Interviewer: The target is a bacterial DUF1499 domain-containing protein: MKSYAAILFTFLYAVVFSNCTGTRPTNIGIREGRLADCPSTPNCVASHLSPNDTEHFIQALTYPGSAQDARTKLVGVIQSLPRTNIVTNKEDYIYAEFTSFTFRFVDDVEFYFPAGTKNIQVRSASRLGRSDFGVNRNRIEKIRGLFSN

The starting minibinder is: LKEFFDRKHKIFVAIAMYLFKKGDKEGLKEHLYEYKRFYSLAQELGVATPDSEDFYLESNKMLEILESQ

The predicted pose of the binder on its target:
């Protein structure tokens, strides 16, 4: 007779591996003073791209005062949103994962604070699929609204 | 009316989770197309909620993946 432990283990494996989390991409981070570019797919927005790339371009965030105060406020805004996990929180860089409720889709969201500016460069990108149906753009605009208050 | 749509929305989500965990790709595809019609009606009647909009967007992403296989 199979043990309850073996049955439970099989069930837990099925539950854990039935999601759309994907694999954390290798291009997370700052390289040569920049966030990664977006892929050609319409599931990524980034603020360092050309404004003529209307599919992927999004305005940087702006802040008054010190970068440290802005970073602290931004961490608070991120933590106020559902299903967020802050992976990296450094002096000039924040990386967070945002997970959807039903299918556990993960979007990777990065914030970079270039020295000598009052801008926060942003990138918000989905791991899976081609279109995000505006989710990454809407997320950054929601964060902008909360961050500006 | 709003209570009716909210209750139905929650049932749609629960069934979608079940079909997804079961690996029933064709059942999930059919179910999510049904949800899109339900959501369109909720929008038309002014009873769509932030939760229903979130699931609608998730449904579109999942359907795109399922259709590409």

Designer: All structures and effects here come from computation, not from experiment.

Interviewer: The first step changes the binder's Lys21 to Met, Leu57 to Pro and Glu64 to Ser. Lys21 has no steady contact, Leu57 touches the target's Val135, and Glu64 hydrogen-bonds to the backbone of target Arg130 and Ser131. What happens?

Designer: Predicted affinity decreases sharply, and the binder can't be placed reliably. Proline may disrupt the third helix, and serine may be too short for those bonds, but the causes can't be separated. The start remains the running best.

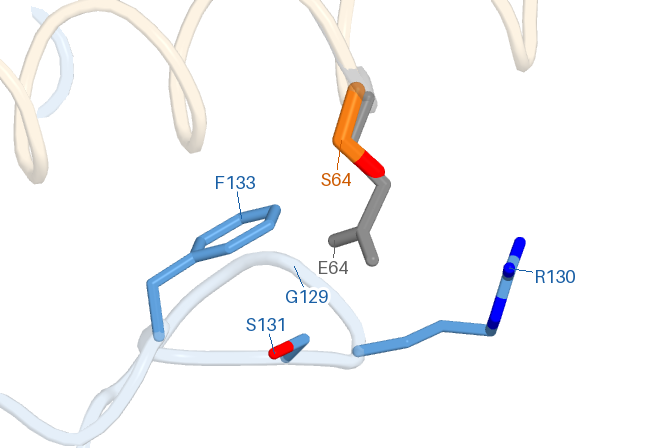
Glu64 to Ser, overlaid on the earlier pose near Arg130 and Ser131, with the old side chain gray, the new one orange and target residues blue. Dashes in these pictures mark polar contacts in a single prediction; the discussion ignores those that don't recur across predictions.

Interviewer: What about Val13 to Lys, Phe20 to Ala and Lys61 to Gln? On the target, Val13 meets Phe101, and Phe20 meets Ser18, Asn19, Cys20 and Phe103. Lys61 lies against Phe105 and Phe133 and forms a salt bridge with Asp107.

Designer: The predicted effect is strongly negative, with no trustworthy binding position. Losing hydrophobic surface from the first helix could explain it, though any of these mutations might contribute.

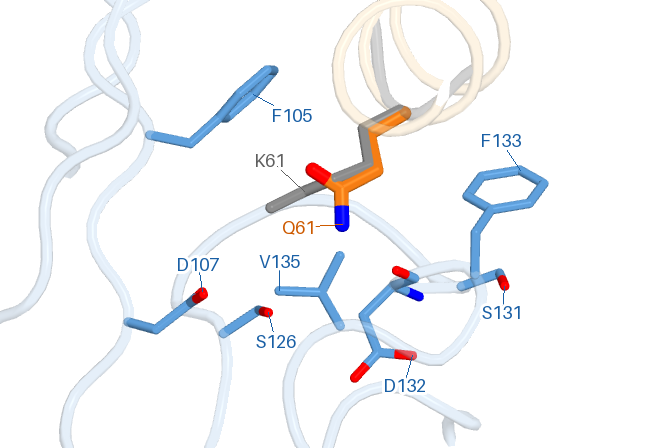
Lys61 to Gln, overlaid on the earlier pose near Phe105, Asp107 and Phe133.

Interviewer: And Lys61 to Gln alone, at that same salt bridge?

Designer: It is predicted to bind more tightly and becomes the running best. Gln61 loses the bridge, keeps the target's Phe105 and Phe133, and adds Asp132. A neutral side chain may sit more comfortably between aromatic rings, since burying a charge is costly. The previous loss therefore probably involves position 13, position 20 or both.

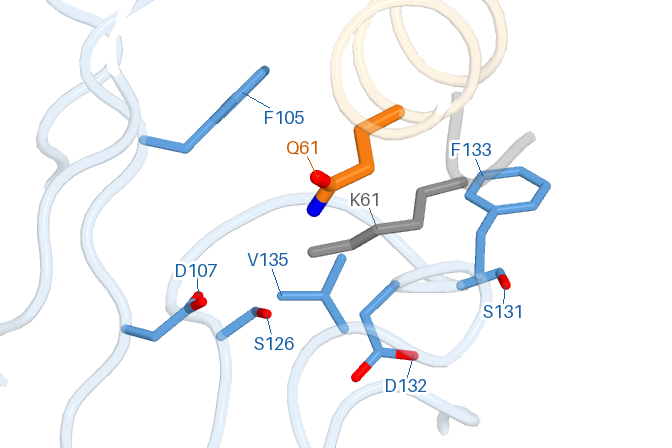
Lys61 to Gln beside Phe105, Asp107, Asp132 and Phe133.

Interviewer: Next is Phe20 to Ala alone. In the running best, that ring touches the target's Phe17, Cys20 and Phe103.

Designer: This design is predicted to bind far more weakly. Ala20 reaches only Phe103, and the binder's Val13 also loses Phe101. A methyl group apparently can't fill the ring's space, and the loosening seems to spread along the helix.

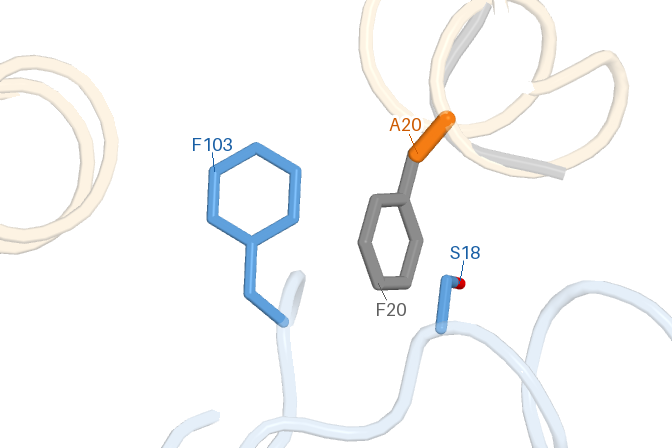
Phe20 to Ala near Ser18 and Phe103, with the old binder overlaid on the new pose.

Interviewer: How does Gln61 to Asp fare, where glutamine contacts the target's Phe105, Asp132 and Phe133?

Designer: It is predicted to be very harmful, leaving no dependable model of the complex. Aspartate is shorter and brings negative charge near the target's Asp107 and Asp132, so repulsion is plausible. Neutral glutamine fares better than either charged residue here.

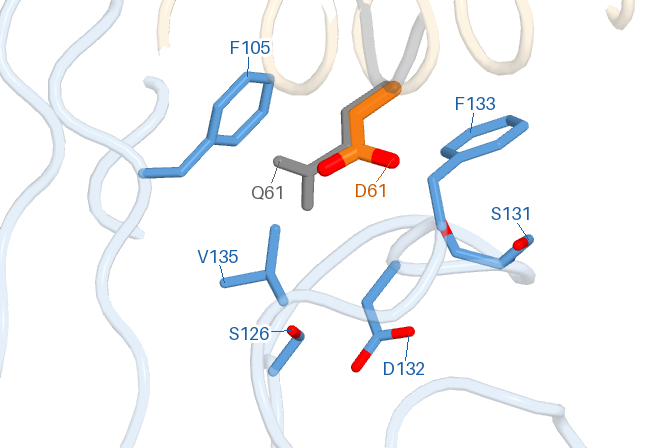
Gln61 to Asp, overlaid on the earlier pose near Phe105, Asp132 and Phe133.

Interviewer: Take Val13 to Met, where valine rests against the target's Phe101.

Designer: Predicted affinity decreases. Met13 still touches Phe101, so the contacts don't explain it. Perhaps compact valine fits without the cost of ordering a long, flexible side chain.

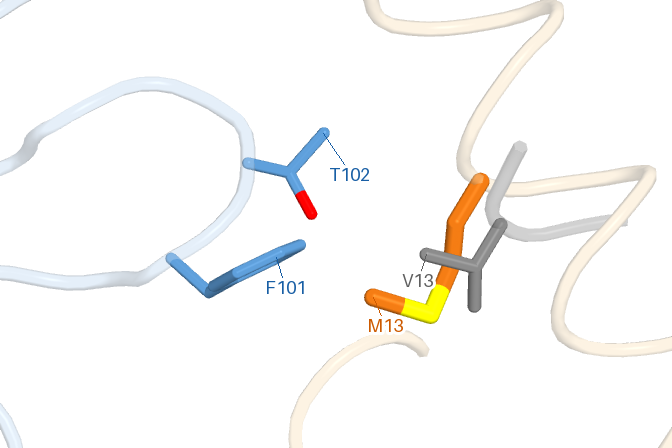
Val13 to Met beside Phe101 and Thr102.

Interviewer: What does Phe20 to Ser do to the spot among the target's Phe17, Cys20 and Phe103?

Designer: The predicted effect is heavily negative. Like alanine, serine keeps only Phe103. Both results suggest that this largely nonpolar patch needs bulk, which a small hydroxyl can't supply.

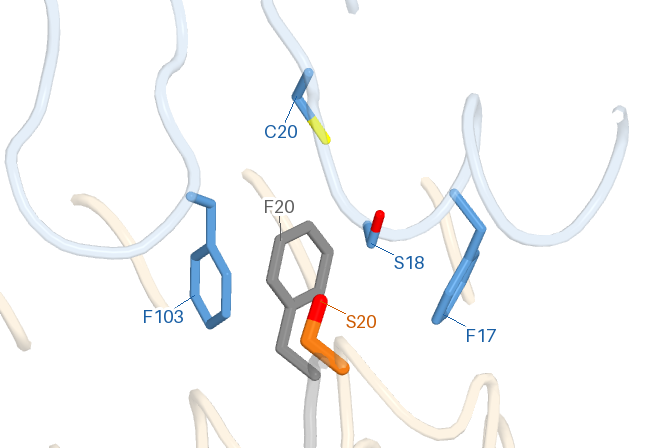
Phe20 to Ser near Phe17, Cys20 and Phe103.

Interviewer: On the second helix, Leu32 contacts the target's Phe103. What about Leu32 to Trp?

Designer: Predicted affinity decreases steeply, and the binder's placement becomes uncertain. Side chains from all three helices surround Phe103, so tryptophan probably crowds the pocket that receives it.

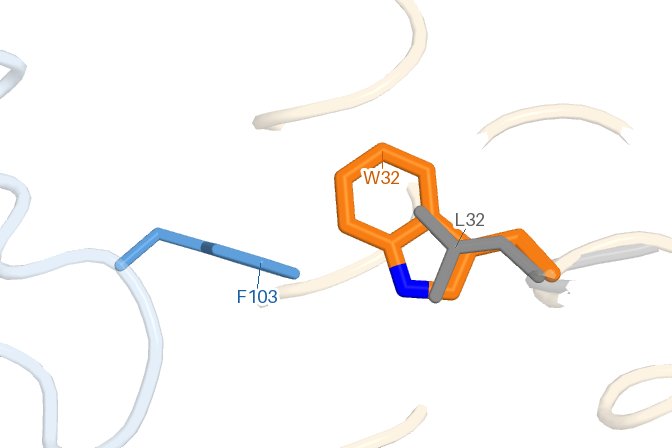
Leu32 to Trp, overlaid on the earlier pose beside Phe103.

Interviewer: One turn away is Leu28 to Phe. That leucine touches the target's Phe17 and Phe103.

Designer: The variant is predicted to bind much more weakly, again without a credible arrangement. Aromatic neighbours don't guarantee room for another ring, and rigid phenylalanine may not fit where leucine does.

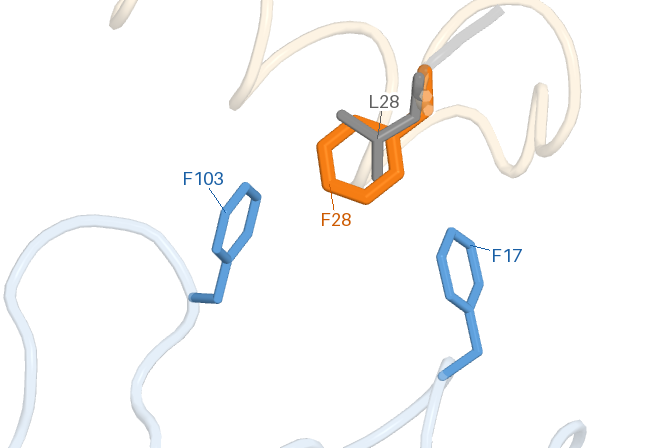
Leu28 to Phe, overlaid on the earlier pose near Phe17 and Phe103.

Interviewer: Now Phe4 to Leu, Phe20 to Lys and Ser52 to Gln. Of these, only Phe20 steadily contacts the target, at Phe17, Cys20 and Phe103.

Designer: Together they are predicted to be very harmful, and no reliable complex emerges. Putting a charge in that nonpolar patch is the likeliest cause, though this step doesn't isolate it.

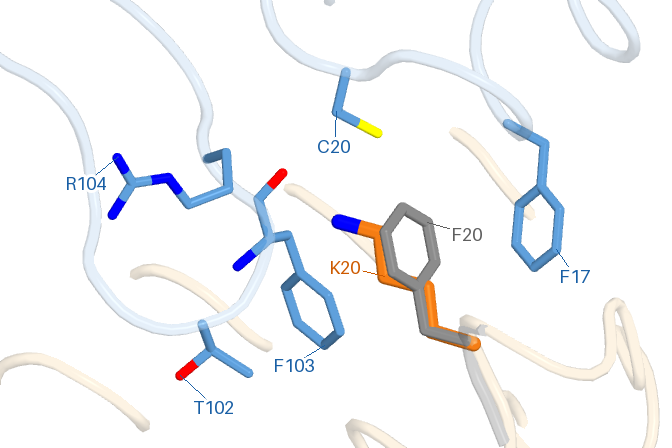
Phe20 to Lys, overlaid on the earlier pose near Phe17, Cys20 and Phe103.

Interviewer: Consider Met17 to Val, Met62 to Leu and Gln69 to Ile. Met17 just grazes the target's Phe101 and Thr102, Met62 lies against Phe103 and Phe105, and the terminal Gln69 meets Tyr13.

Designer: There is a large decrease in predicted affinity, and the binding position is unresolved. Branched side chains may fail to follow the contours that flexible methionine can, but no single mutation can be blamed.

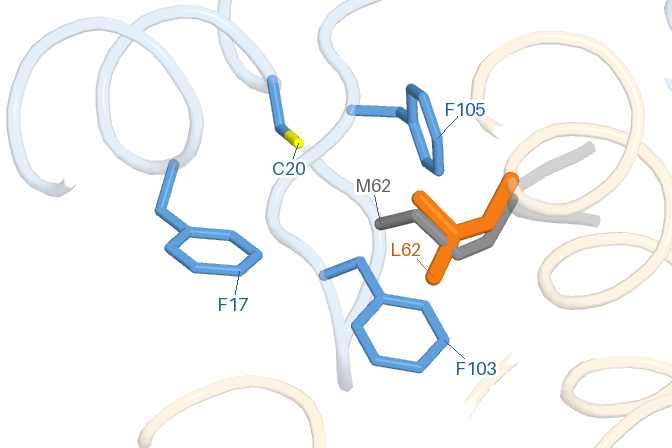
Met62 to Leu near Phe103 and Phe105.

Interviewer: How about Phe20 to Leu, Leu57 to Glu and Glu58 to Ala? Phe20 has the same partners, and Leu57 touches the target's Val135. Glu58 hydrogen-bonds to target Ser100 and Thr102, and to the backbone of Thr102 and Phe103.

Designer: This combination is predicted to bind far more weakly, with no convincing placement. Alanine can't make those side-chain hydrogen bonds, glutamate puts charge beside a valine, and leucine offers less surface than a ring. Each could contribute.

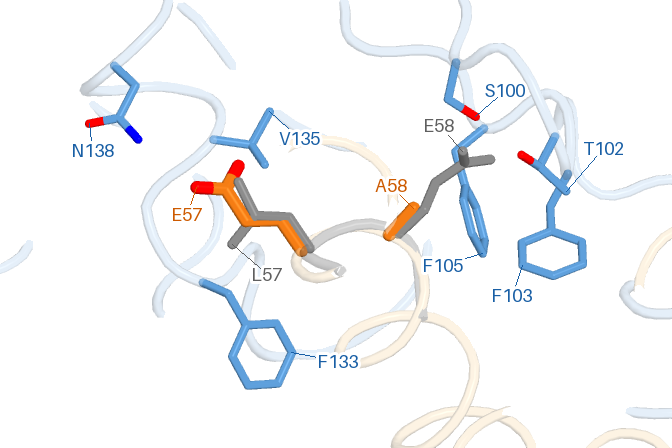
Glu58 to Ala and Leu57 to Glu, overlaid on the earlier pose near Ser100, Thr102, Phe103 and Val135.

Interviewer: Then comes Glu64 to Val, at the residue bonded to the backbone of the target's Arg130 and Ser131.

Designer: The predicted effect is strongly negative. Val64 touches Phe133 instead, and the hydrogen bonds are gone. A carboxylate is well suited to accepting bonds from a loop's backbone, and a hydrophobic contact apparently can't compensate.

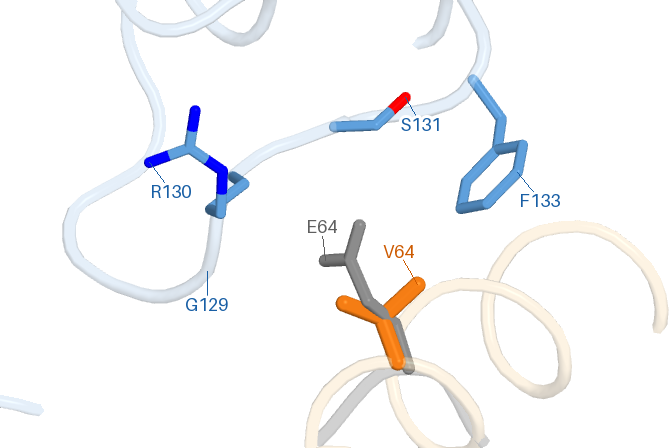
Glu64 to Val near Arg130, Ser131 and Phe133.

Interviewer: What follows from Phe4 to Leu, Glu34 to Arg and Ser52 to Gln? None has a steady target contact.

Designer: Predicted affinity increases, and this becomes the running best, with Gln61 retained. The new residues make no steady contact either, and the binder's Ala16 loses its contact with target Phe103, so the contacts don't explain the gain. The helices may be better stabilized, but no individual mutation earns the credit. Leu4 and Gln52 also appeared alongside Lys20, which strengthens the suspicion against that lysine.

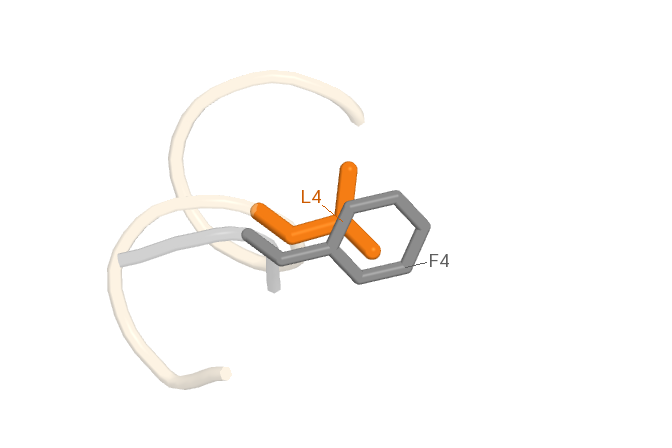
Phe4 to Leu, with no target residue close enough to be drawn.

Interviewer: Next are Phe20 to Tyr, Asn60 to Asp and Glu64 to Tyr. Phe20 now touches the target's Phe17, Ser18, Asn19, Cys20 and Phe103. Asn60 meets Phe133, and Glu64 still bonds to Arg130 and Ser131.

Designer: The set is predicted to be very harmful, and the complex can't be modelled with confidence. Losing Glu64 could be enough, judging from valine there, so this doesn't tell us whether position 20 tolerates tyrosine.

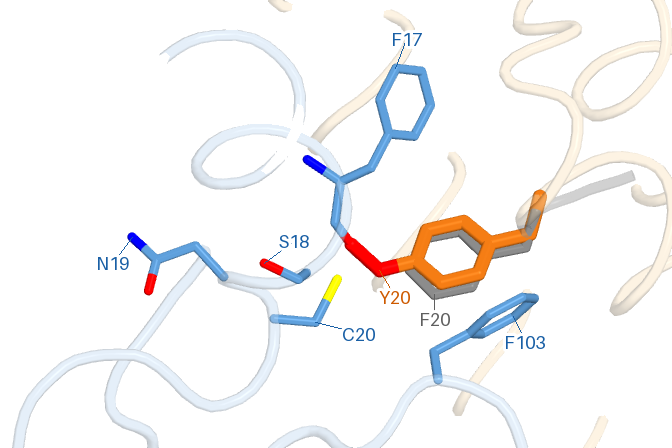
Phe20 to Tyr near Phe17, Ser18, Asn19, Cys20 and Phe103.

Interviewer: And Asn60 to Lys, beside the target's Phe133?

Designer: It is predicted to be harmless, with no clear gain, so the running best stands. Lys60 keeps the Phe133 contact, probably through its hydrocarbon stem while the charge stays in water.

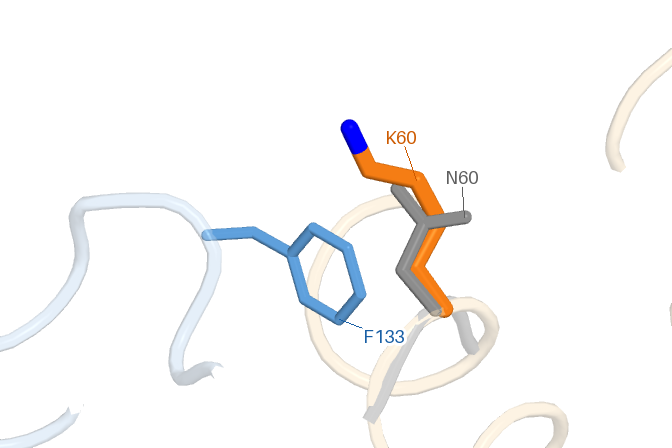
Asn60 to Lys beside Phe133.

Interviewer: What about Phe20 to Met, Phe55 to Tyr and Met62 to Tyr? All touch the target's Phe103. Phe20 also covers Phe17 through Cys20, Phe55 meets Thr102, and Met62 meets Phe105.

Designer: That design is predicted to bind more weakly. Met20 keeps only Phe103, Tyr55 retains its partners, and Tyr62 adds the target's Cys20. Meanwhile the binder's Leu28 and Leu32 both lose Phe103. The pocket seems to be reshaped, perhaps by the bulkier Tyr62, though the mutations can't be disentangled.

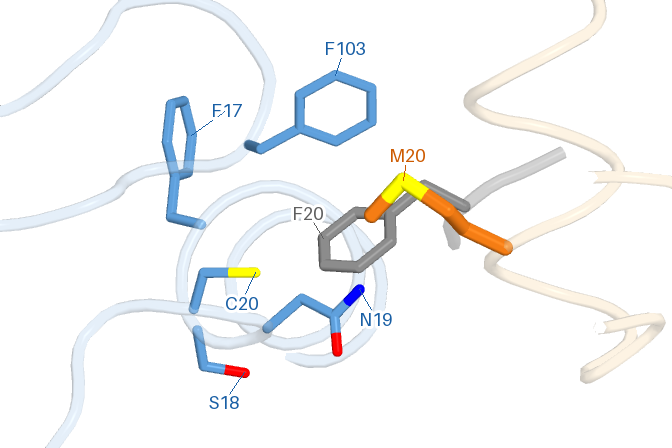
Phe20 to Met near Phe17, Ser18, Asn19, Cys20 and Phe103.

Interviewer: How does Asn60 to Met do, again at the contact with target Phe133?

Designer: Predicted affinity is essentially unchanged, so the mutation isn't kept. Met60 still touches Phe133. With polar, positive and hydrophobic residues faring alike, this looks like a permissive edge of the interface.

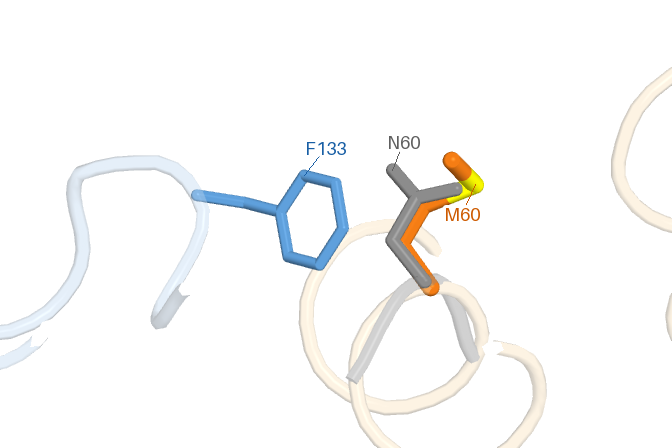
Asn60 to Met beside Phe133.

Interviewer: Which design is best overall?

Designer: The one carrying Phe4 to Leu, Glu34 to Arg, Ser52 to Gln and Lys61 to Gln. It has a confidently modelled interface and is predicted to bind far more tightly than the start. Its sequence is: LKELFDRKHKIFVAIAMYLFKKGDKEGLKEHLYRYKRFYSLAQELGVATPDQEDFYLESNQMLEILESQ

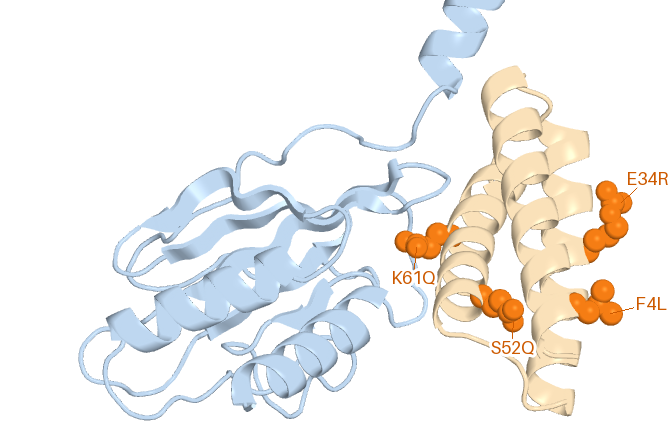
The final complex, with the target pale blue, the binder pale orange and side chains that differ from the start as orange spheres.

Interviewer: So what does this target want from a binder?

Designer: The predictions favor a fitted hydrophobic pocket around the target's Phe103, lined by the binder's Phe20, Leu28, Leu32, Phe55 and Met62. They favor phenylalanine at 20, reaching across to target residues 17 to 20, leucines at 28 and 32, and compact Val13 against target Phe101.

On the third helix, they favor neutral Gln61 against the target's Phe105 and Phe133, and Glu64 bonded to the backbone of Arg130 and Ser131. Glu58 bonds to the target's Ser100, Thr102 and Phe103 and looks worth keeping, though it never changes alone. Position 60 accepts asparagine, lysine or methionine.

They disfavor small residues at 20, the larger rings tried at 28 and 32, methionine at 13, negative charge at 61, and trading Glu64's hydrogen bonds for a hydrophobic contact.